# Mutations in a minibinder against a putative phosphoethanolamine N-methyltransferase

Target, a putative bacterial phosphoethanolamine N-methyltransferase: MSYSSIPTRGRTLDYAAGVYDILEPWVMFGFQEKINRQVIDHLEIEPDHRILDVGCGTGVVTRMISEKLSPEKGGVAIGIDAAGKMIQGAVEKRQGPACTFRTAAAEALPFENDSFDSVVSTLFFHHIQMDLKIRAFAEAFRVLKPGGRLVISDMHVPETFLGALIAHASRWLLFQPQIGENIRGVLPDLIQEAGFTYPRLVKTYLGYITLFVSKKPVGLTS

Starting design, a minibinder of 63 residues: SLREAMEEVWAEFLEEFFRKAGGDPEILPEPYHPGINEEQLRLFEELDRRMEALLEEAERRAR

Structure prediction before any mutation:
């Protein structure tokens, strides 16, 4: 569903603006770097790994991954995003020998079965509706090698009062109703239903962003 | 407008949330709870119902 426009108004009440102004610029930037480092750690990267970054945006995490890879050993990080302008920015800023980008939809990945050692996604799934979440996890499962690792950081059931306020403000005031799926806790079940092991919920940041780690089982599927 | 109606519902929710929670917005959280308390959960559920109703009405008017 798309709305044709969201009207902007002049100065609004300070009550609403105060919450957004305090939390977005400084808190999110510092926490995003912290979360990204934990994502990198849980990928357990080896220099010869092929790693897919789903919903890569302008490629920050993809680049961080590539810094641990060796192109000479076949290591590569590939970032995908459906937004062509995001990929254009990623290519201009961050492309390199072990760091490449492609425009692609998460629900229809242009890669062969069993071709990646790991799949990662950061703050992507809360942007897409339930049917696309399901299809994206099915594609992630398909392209991941048996025994391969899935690492997700995304919105989940809020654990703190402040985390709940931020999630609901994002949901309603930024017109993102599909966030409701995430904060009701659908991701672990969706990950398992796609065929992965039930994810380990490693840690929650800001009280609502959770790091999930899972694997594609070895030799159990036909 | 839909945006204005949703902003009004949000403002009412926030005022009621802090009043019923008995909390000062600057003092939370004191110890980290493993979850949201039952009263807070009910307020979030009511927020959801009101917001979904606004969206449904807007869709009806667009037909």
């Amino acid at each position: 569903m798309s709305y044709s426009s969201i009207p902007t108004r002049g100065r609004t009440l300070d009550y609403a603006a105060g919450v957004y102004d305090i939390l977005e610029p400084w808190v999110m930037f510092g926490f995003q770097e912290k979360i990204n480092r934990q994502v990198i750690d849980h990928l357990e990267i080896e220099p010869d790994h092929r790693i897919l970054d789903v919903g890569c945006g302008t490629g920050v995490v993809t680049r961080m991954i590539s810094e641990k890879l060796s192109p000479e050993k076949g290591g590569v990080a590939i970032g995908i995003d459906a937004a062509g302008k995001m990929i254009q920015g990623a290519v201009e800023k961050r492309q390199g020998p072990a760091c490449t980008f492609r425009t692609a939809a998460a629900e229809a990945l242009p890669f062969e079965n069993d071709s990646f050692d790991s799949v990662v996604s950061t703050l992507f799934f809360h942007h897409i509706q339930m049917d696309l979440k399901i299809r994206a996890f099915a594609e992630a499962f398909r392209v991941l090698k048996p025994g391969g690792r899935l690492v997700i950081s995304d919105m989940h059931v809020p654990e703190t009062f402040l985390g709940a306020l931020i999630a609901h403000a994002s949901r309603w005031l930024l017109f993102q109703p599909q966030i409701g799926e995430n904060i009701r806790g659908v991701l672990p079940d969706l990950i398992q239903e796609a065929g992965f092991t039930y994810p380990r919920l490693v840690k929650t940041y800001l009280g609502y962003i959770t790091l999930f780690v899972s694997k594609k089982p070895v030799g159990l599927t036909s | 407008s839909l945006r204005e109606a949703m902003e009004e519902v949000w403002a009412e929710f926030l005022e009621e949330f802090f009043r019923k929670a008995g909390g000062d917005p600057e003092i939370l959280p004191e110890p980290y709870h493993p979850g949201i308390n039952e009263e807070q959960l009910r307020l979030f559920e009511e927020l959801d119902r009101r917001m979904e109703a606004l969206l449904e009405e807007a869709e009806r008017r667009a037909r």

The site lies mainly between target residues Pro158 and Arg184. A loop comprising Pro158, Glu159 and Thr160 leads into a largely hydrophobic helical surface bearing Phe161, Leu162, Leu165, His168, Trp172 and Leu173. Phe175 and Pro177 follow, while Arg171 and Arg184 supply positive charge.

All structures described here are computed models, and the binding outcomes are predictions drawn from them rather than measurements. The starting design cannot be placed on the target with confidence.

## 1. Proline 25 to leucine

Changing proline 25 to leucine is predicted to make little difference to binding. The mutation replaces a rigid residue in the binder's second helix with a more flexible hydrophobic one, but neither version docks reliably, so there are no contacts to compare. The starting design is retained.

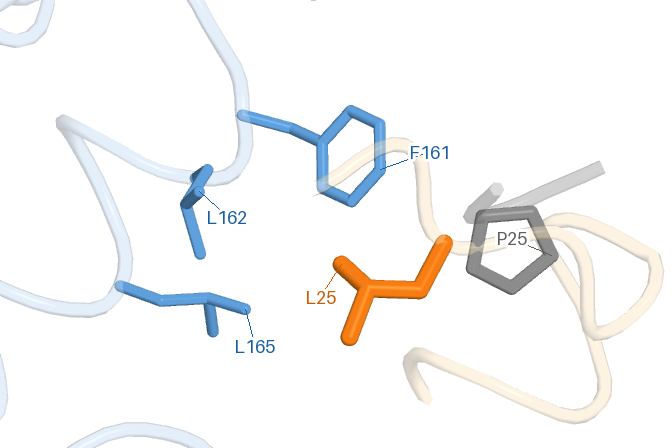
Proline 25 to leucine is shown with target Phe161, Leu162 and Leu165, with the old side chain in gray, the new one in orange and target residues in blue. Each close-up shows one of several predicted models, with close polar atoms joined by dashes; a bond that most other predictions lack is treated as absent in the text.

## 2. Leucines 2 and 14 to phenylalanine, leucine 28 to methionine

Mutating leucines 2 and 14 to phenylalanine and leucine 28 to methionine loosens the binder's predicted grip. The first helix gains two aromatic rings and the second an unbranched side chain. With no dependable binding mode before or after, contacts cannot explain the decline, and all three mutations are dropped.

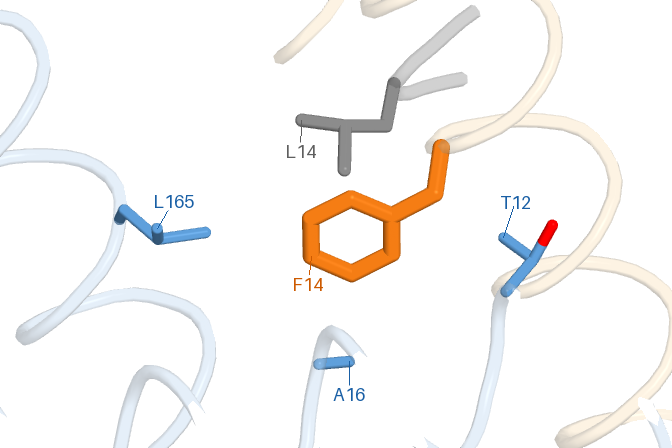
Leucine 14 to phenylalanine is shown with target Thr12, Ala16 and Leu165.

## 3. Leucine 55 to glutamine

The leucine 55 to glutamine mutant is predicted to be a stronger binder than the starting design. A defined binding mode now emerges, in which Gln55, on the binder's third helix, grazes target Trp172 and Pro177. A polar amide may suit this interface edge better than leucine, although such light contact does not fully explain the gain. This mutant becomes the best design so far.

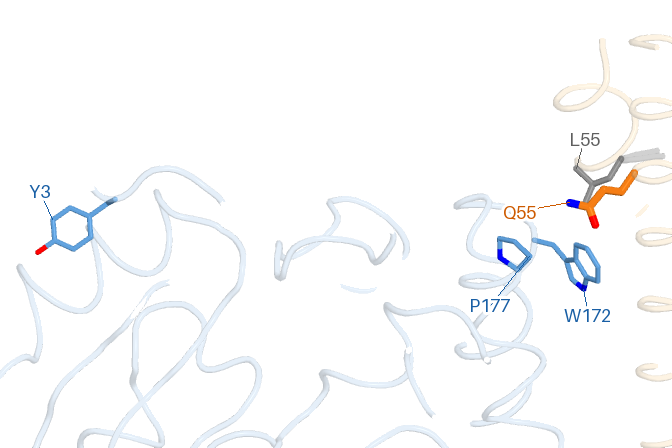
Leucine 55 to glutamine is shown with target Tyr3, Trp172 and Pro177.

## 4. Glutamate 30 to valine, glutamine 40 to alanine, aspartate 48 to glutamate

The mutant combining glutamate 30 to valine, glutamine 40 to alanine and aspartate 48 to glutamate is computed to bind more tightly than the best design so far. In a binder loop, Glu30 has no stable partner, whereas Val30 rests against target Phe161 and forms a backbone hydrogen bond with it. On the third helix, Ala40 sits against the same ring, which Gln40 only brushes. Binder Asp48 hydrogen-bonds to target His168 and Trp172, lies against the latter and pairs with Arg171; the longer Glu48 instead forms salt bridges with both Arg171 and Arg184.

The binder also shifts. Its Leu2 meets target Phe175, its Leu28 gains backbone hydrogen bonds to target Phe161 and Leu162, and its Ile36 leaves target Thr160. A closer fit around Phe161 plausibly helps, but no single mutation can be credited. All three are carried forward.

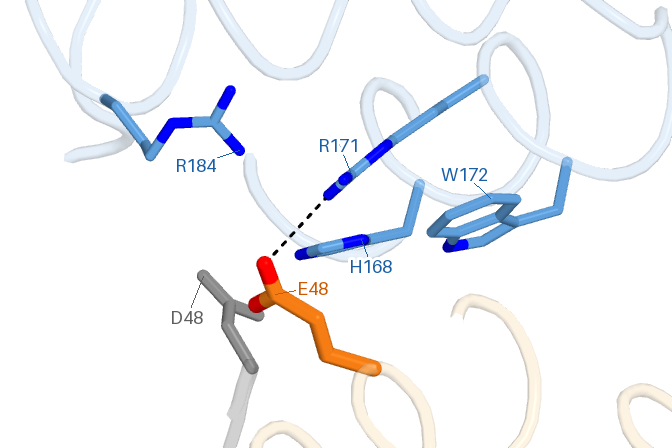
Aspartate 48 to glutamate is shown with target His168, Arg171, Trp172 and Arg184.

## 5. Glutamate 7 to alanine

With glutamate 7 changed to alanine, predicted engagement of the target wanes. Glu7, on the binder's first helix, lightly touches target Leu173, while alanine keeps no consistent contact. Binder Gln55 also loses its packing against target Pro177. These peripheral losses may account for the decline, and Glu7 is kept.

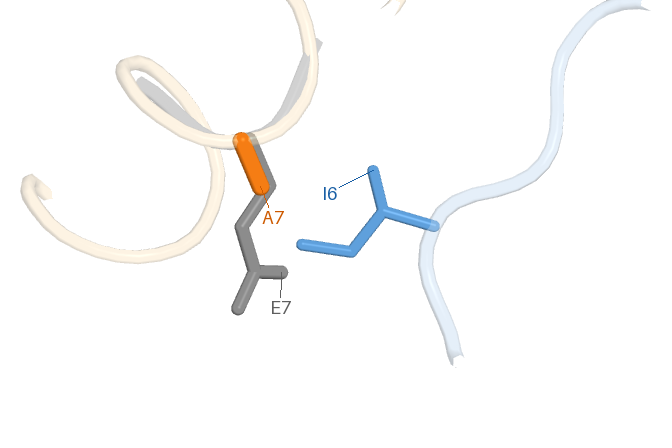
Glutamate 7 to alanine is shown with target Ile6, with the earlier binder superimposed on the new pose.

## 6. Tryptophan 10 to phenylalanine

If tryptophan 10 is changed to phenylalanine, the best design so far is expected to remain the better binder. Trp10 reaches from the binder's first helix across target Leu165, His168, Ala169 and Leu173, whereas the mutant has no reliable placement. The smaller ring probably cannot cover the patch that the indole spans. Trp10 stays.

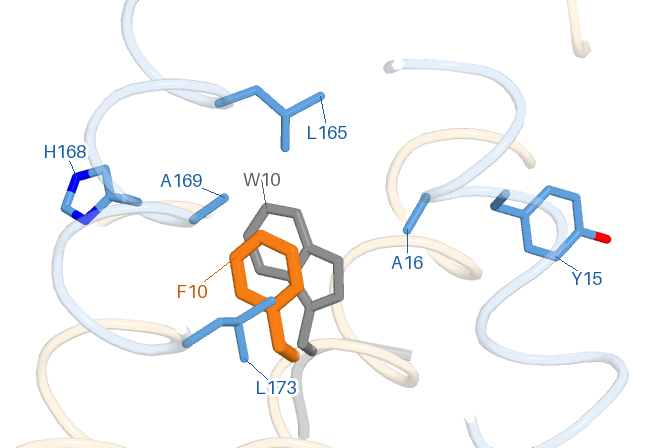
Tryptophan 10 to phenylalanine is shown with target residues including Leu165, His168, Ala169 and Leu173.

## 7. Leucine 14 to phenylalanine

Given leucine 14 to phenylalanine on its own, the binder is predicted to bind far worse. Leu14, on its first helix, lies against target Ala16, and with phenylalanine the binding mode becomes uncertain. There may be too little room for a rigid ring, which would also fit mutant 2, although that mutant carries other changes. Leu14 is retained.

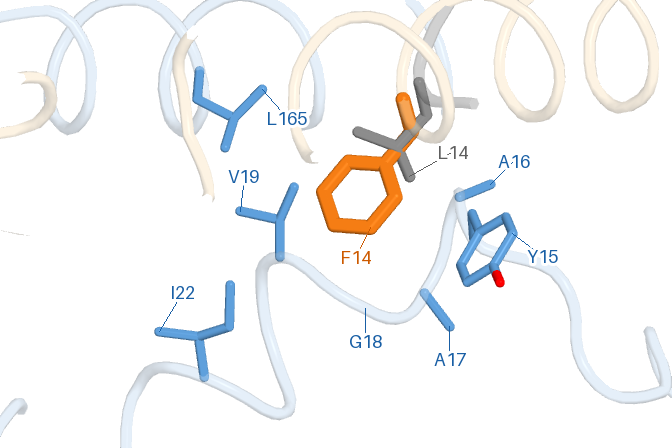
Leucine 14 to phenylalanine is shown with target residues including Ala16, Val19, Ile22 and Leu165.

## 8. Proline 29 to phenylalanine

Introducing proline 29 to phenylalanine greatly improves the modelled grip on the target. Pro29, on the binder's second helix, skims target Thr160, and Phe29 skims both Thr160 and Leu162. So small a change in contacts does not explain so large a gain. One possibility is that removing proline relaxes the backbone between binder Leu28 and Val30, both of which hydrogen-bond to the target's main chain. The mutation is carried forward.

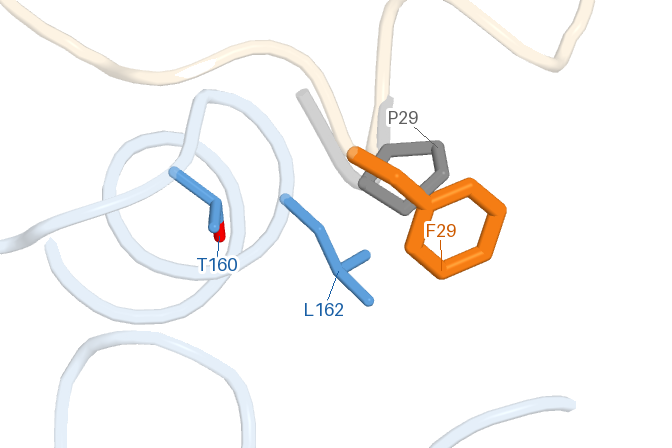
Proline 29 to phenylalanine is shown with target Thr160 and Leu162.

## 9. Glutamate 26 to alanine, isoleucine 36 to serine

Together, glutamate 26 to alanine and isoleucine 36 to serine give a stronger predicted binder. Position 26, on the second helix, makes no lasting target contact in either form. In the binder's loop, Ile36 also lacks a partner, while Ser36 just reaches target Phe161. Alanine may stabilize the helix, and serine may suit the loop better than an unused hydrophobic group, but their effects cannot be separated. Both join the best design so far.

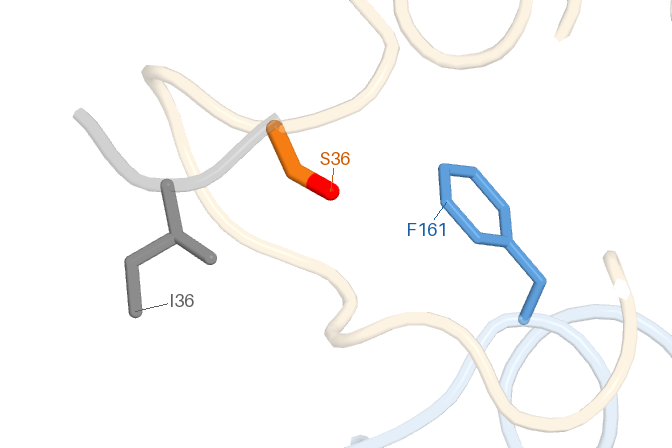
Isoleucine 36 to serine is shown with target Phe161.

## 10. Methionine 51 to tryptophan

The methionine 51 to tryptophan mutant is computed to bind far less tightly than the best design so far. Met51, on the binder's third helix, nestles against target Trp172, and the mutant no longer docks convincingly. Flexible methionine can probably adapt to the target's ring where a bulky indole cannot. Met51 is kept.

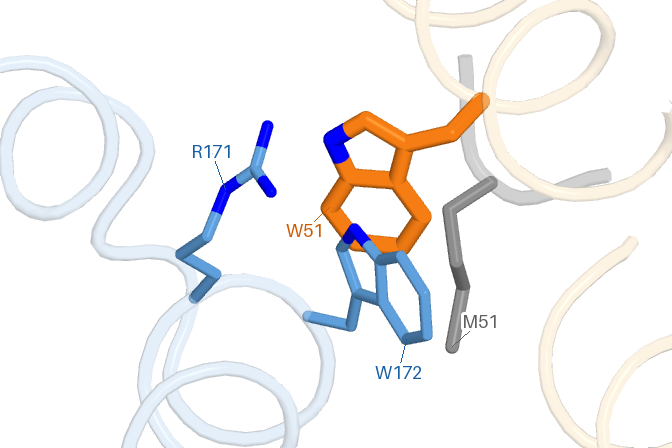
Methionine 51 to tryptophan is shown with target Arg171 and Trp172.

## 11. Asparagine 37 to isoleucine, leucine 47 to tyrosine

With asparagine 37 to isoleucine and leucine 47 to tyrosine, predicted engagement falls sharply. Beforehand, the binder's loop residue Asn37 lies against target Phe161, and its third-helix Leu47 against target His168; afterwards, its position is unresolved. Branched isoleucine could distort the loop, or tyrosine could crowd the histidine. Either or both may be responsible, and neither is adopted.

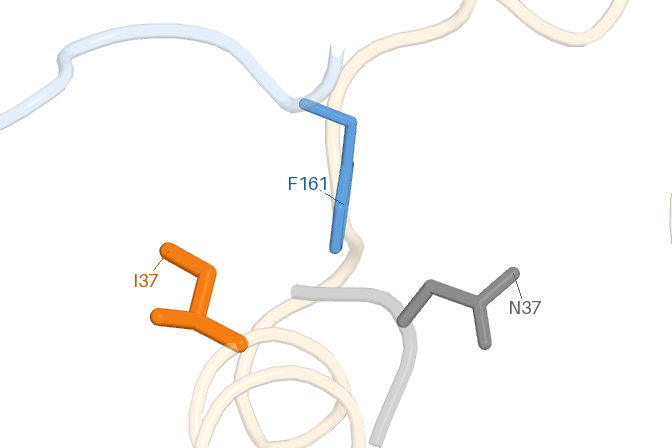
Asparagine 37 to isoleucine is shown with target Phe161, with the mutant superimposed on the earlier design's pose.

## 12. Leucine 47 to glutamate

If leucine 47 is changed to glutamate, the best design so far is expected to be much the better binder. Leucine offers target His168 a nonpolar surface, while the mutant lacks a trustworthy binding mode. Glutamate can pair with histidine, but here the cost of partly burying a charge may outweigh any such benefit. The mutation is discarded.

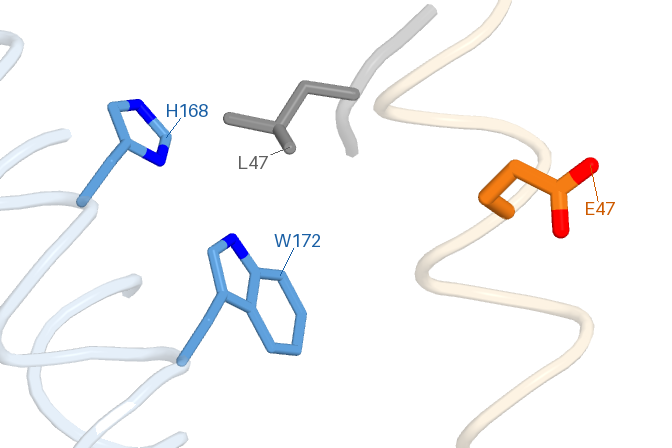
Leucine 47 to glutamate is shown with target His168 and Trp172, with the mutant superimposed on the earlier design's pose.

## 13. Glycine 23 to valine, leucine 41 to glutamate

A binder given glycine 23 to valine and leucine 41 to glutamate is predicted to bind far worse. Its Gly23 occupies a loop without stable target contact, and its Leu41, on the third helix, presses against target Phe161. The mutant cannot be placed reliably. A charge beside the aromatic ring is a plausible cause, but so is the loss of glycine's backbone freedom. Both original residues stay.

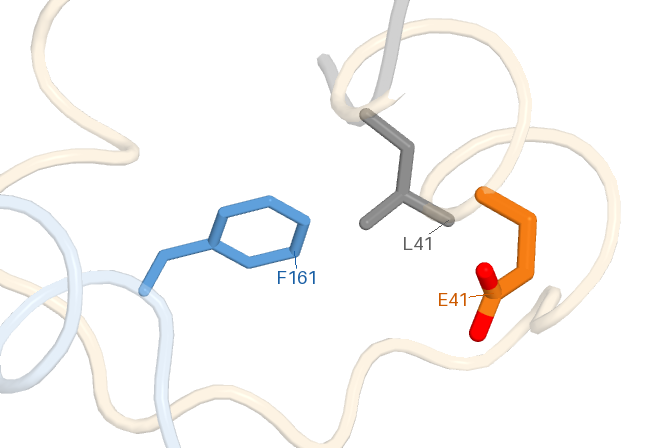
Leucine 41 to glutamate is shown with target Phe161, with the mutant superimposed on the earlier design's pose.

## 14. Leucine 28 to phenylalanine

Introducing leucine 28 to phenylalanine loosens the modelled grip. Leu28, on the binder's second helix, rests on target Leu162 and makes backbone hydrogen bonds to Phe161 and Leu162. Phe28 adds contacts with target Ile22 and Leu165 but loses the bond to Phe161. The ring may displace the backbone, at a cost the extra packing does not repay. Leu28 is retained.

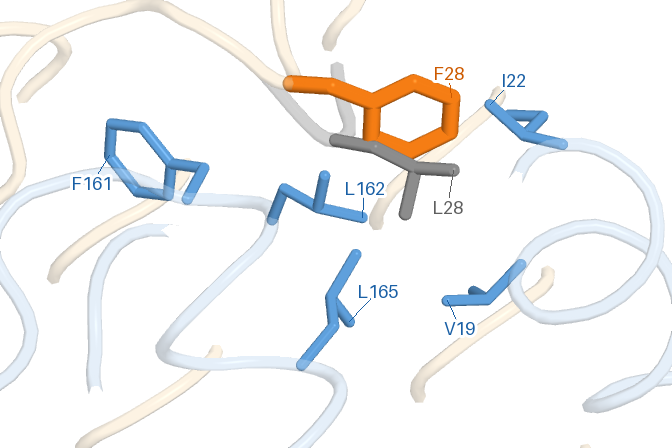
Leucine 28 to phenylalanine is shown with target Val19, Ile22, Phe161, Leu162 and Leu165.

## 15. Leucine 41 to valine

The leucine 41 to valine mutant is predicted to be about as effective a binder as the best design so far. Valine preserves the contact with target Phe161, suggesting that a smaller hydrophobic residue suffices. Binder Glu48 regains a salt bridge to target Arg184 that has lapsed since mutant 4, and binder Glu52 forms another, without evident net benefit. Leu41 stays.

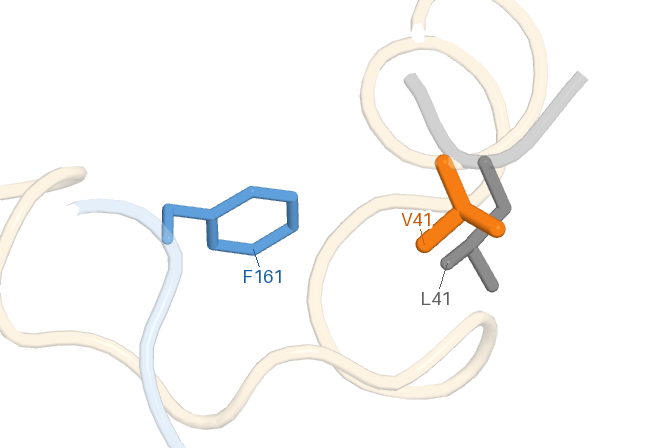
Leucine 41 to valine is shown with target Phe161.

## 16. Leucine 47 to alanine

The leucine 47 to alanine mutant is computed to bind less tightly than the best design so far. Alanine loses leucine's contact with target His168, presumably because it is too short. The penalty is milder than with glutamate, suggesting that lost packing costs less here than an introduced charge. Leu47 is kept.

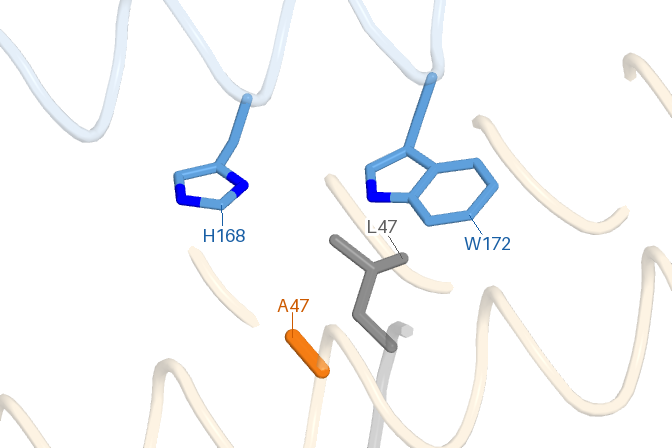
Leucine 47 to alanine is shown with target His168 and Trp172.

## The final design and the target's preferences

The best design overall is mutant 9, which is predicted to bind far better than the starting design and has a confidently modelled interface. It differs from the start by carrying Ala26, Phe29, Val30, Ser36, Ala40, Glu48 and Gln55.

Final sequence: SLREAMEEVWAEFLEEFFRKAGGDPAILFVPYHPGSNEEALRLFEELERRMEALQEEAERRAR

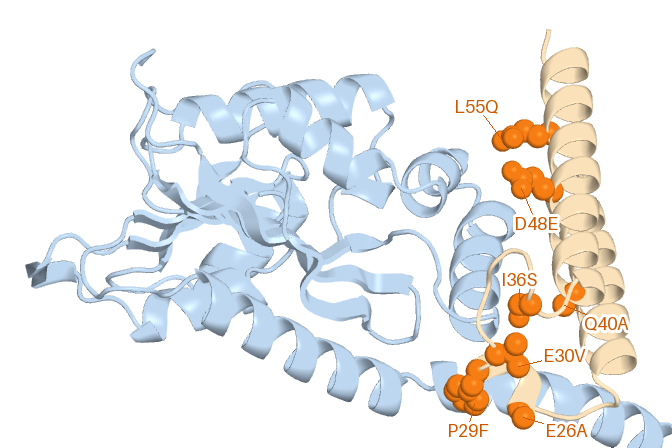
The final complex is shown with the target in pale blue, the binder in pale orange and side chains that differ from the start as orange spheres.

The predictions favor a largely nonpolar enclosure for target Phe161, formed by binder Phe17, Val30, Tyr32, Asn37, Ala40, Leu41 and Phe44, with valine also tolerated at 41. Backbone hydrogen bonds secure this region, linking binder Leu28 to target Phe161 and Leu162, binder Val30 to Phe161, and binder Tyr32 to target Glu159.

Along the target helix, they favor tryptophan at binder position 10 to span Leu165 through Leu173, a medium-sized aliphatic residue at 47 against His168, and flexible methionine at 51 against Trp172. Binder Leu2, Arg3 and Met6 cover target Phe175, while glutamates at 48 and 52 pair with target Arg171. At the binder's margins, Glu7, Phe29 and Gln55 are preferred despite their light contacts.

The models disfavor larger aromatic residues at binder positions 14, 28 and 51, a smaller ring at 10, and a negative charge or a very short side chain at 47. Charge at 41 is also suspect, though it is never tested alone. Overall, the predictions favor nonpolar side chains sized to the available space, intact backbone hydrogen bonds and acidic groups facing the target's arginines.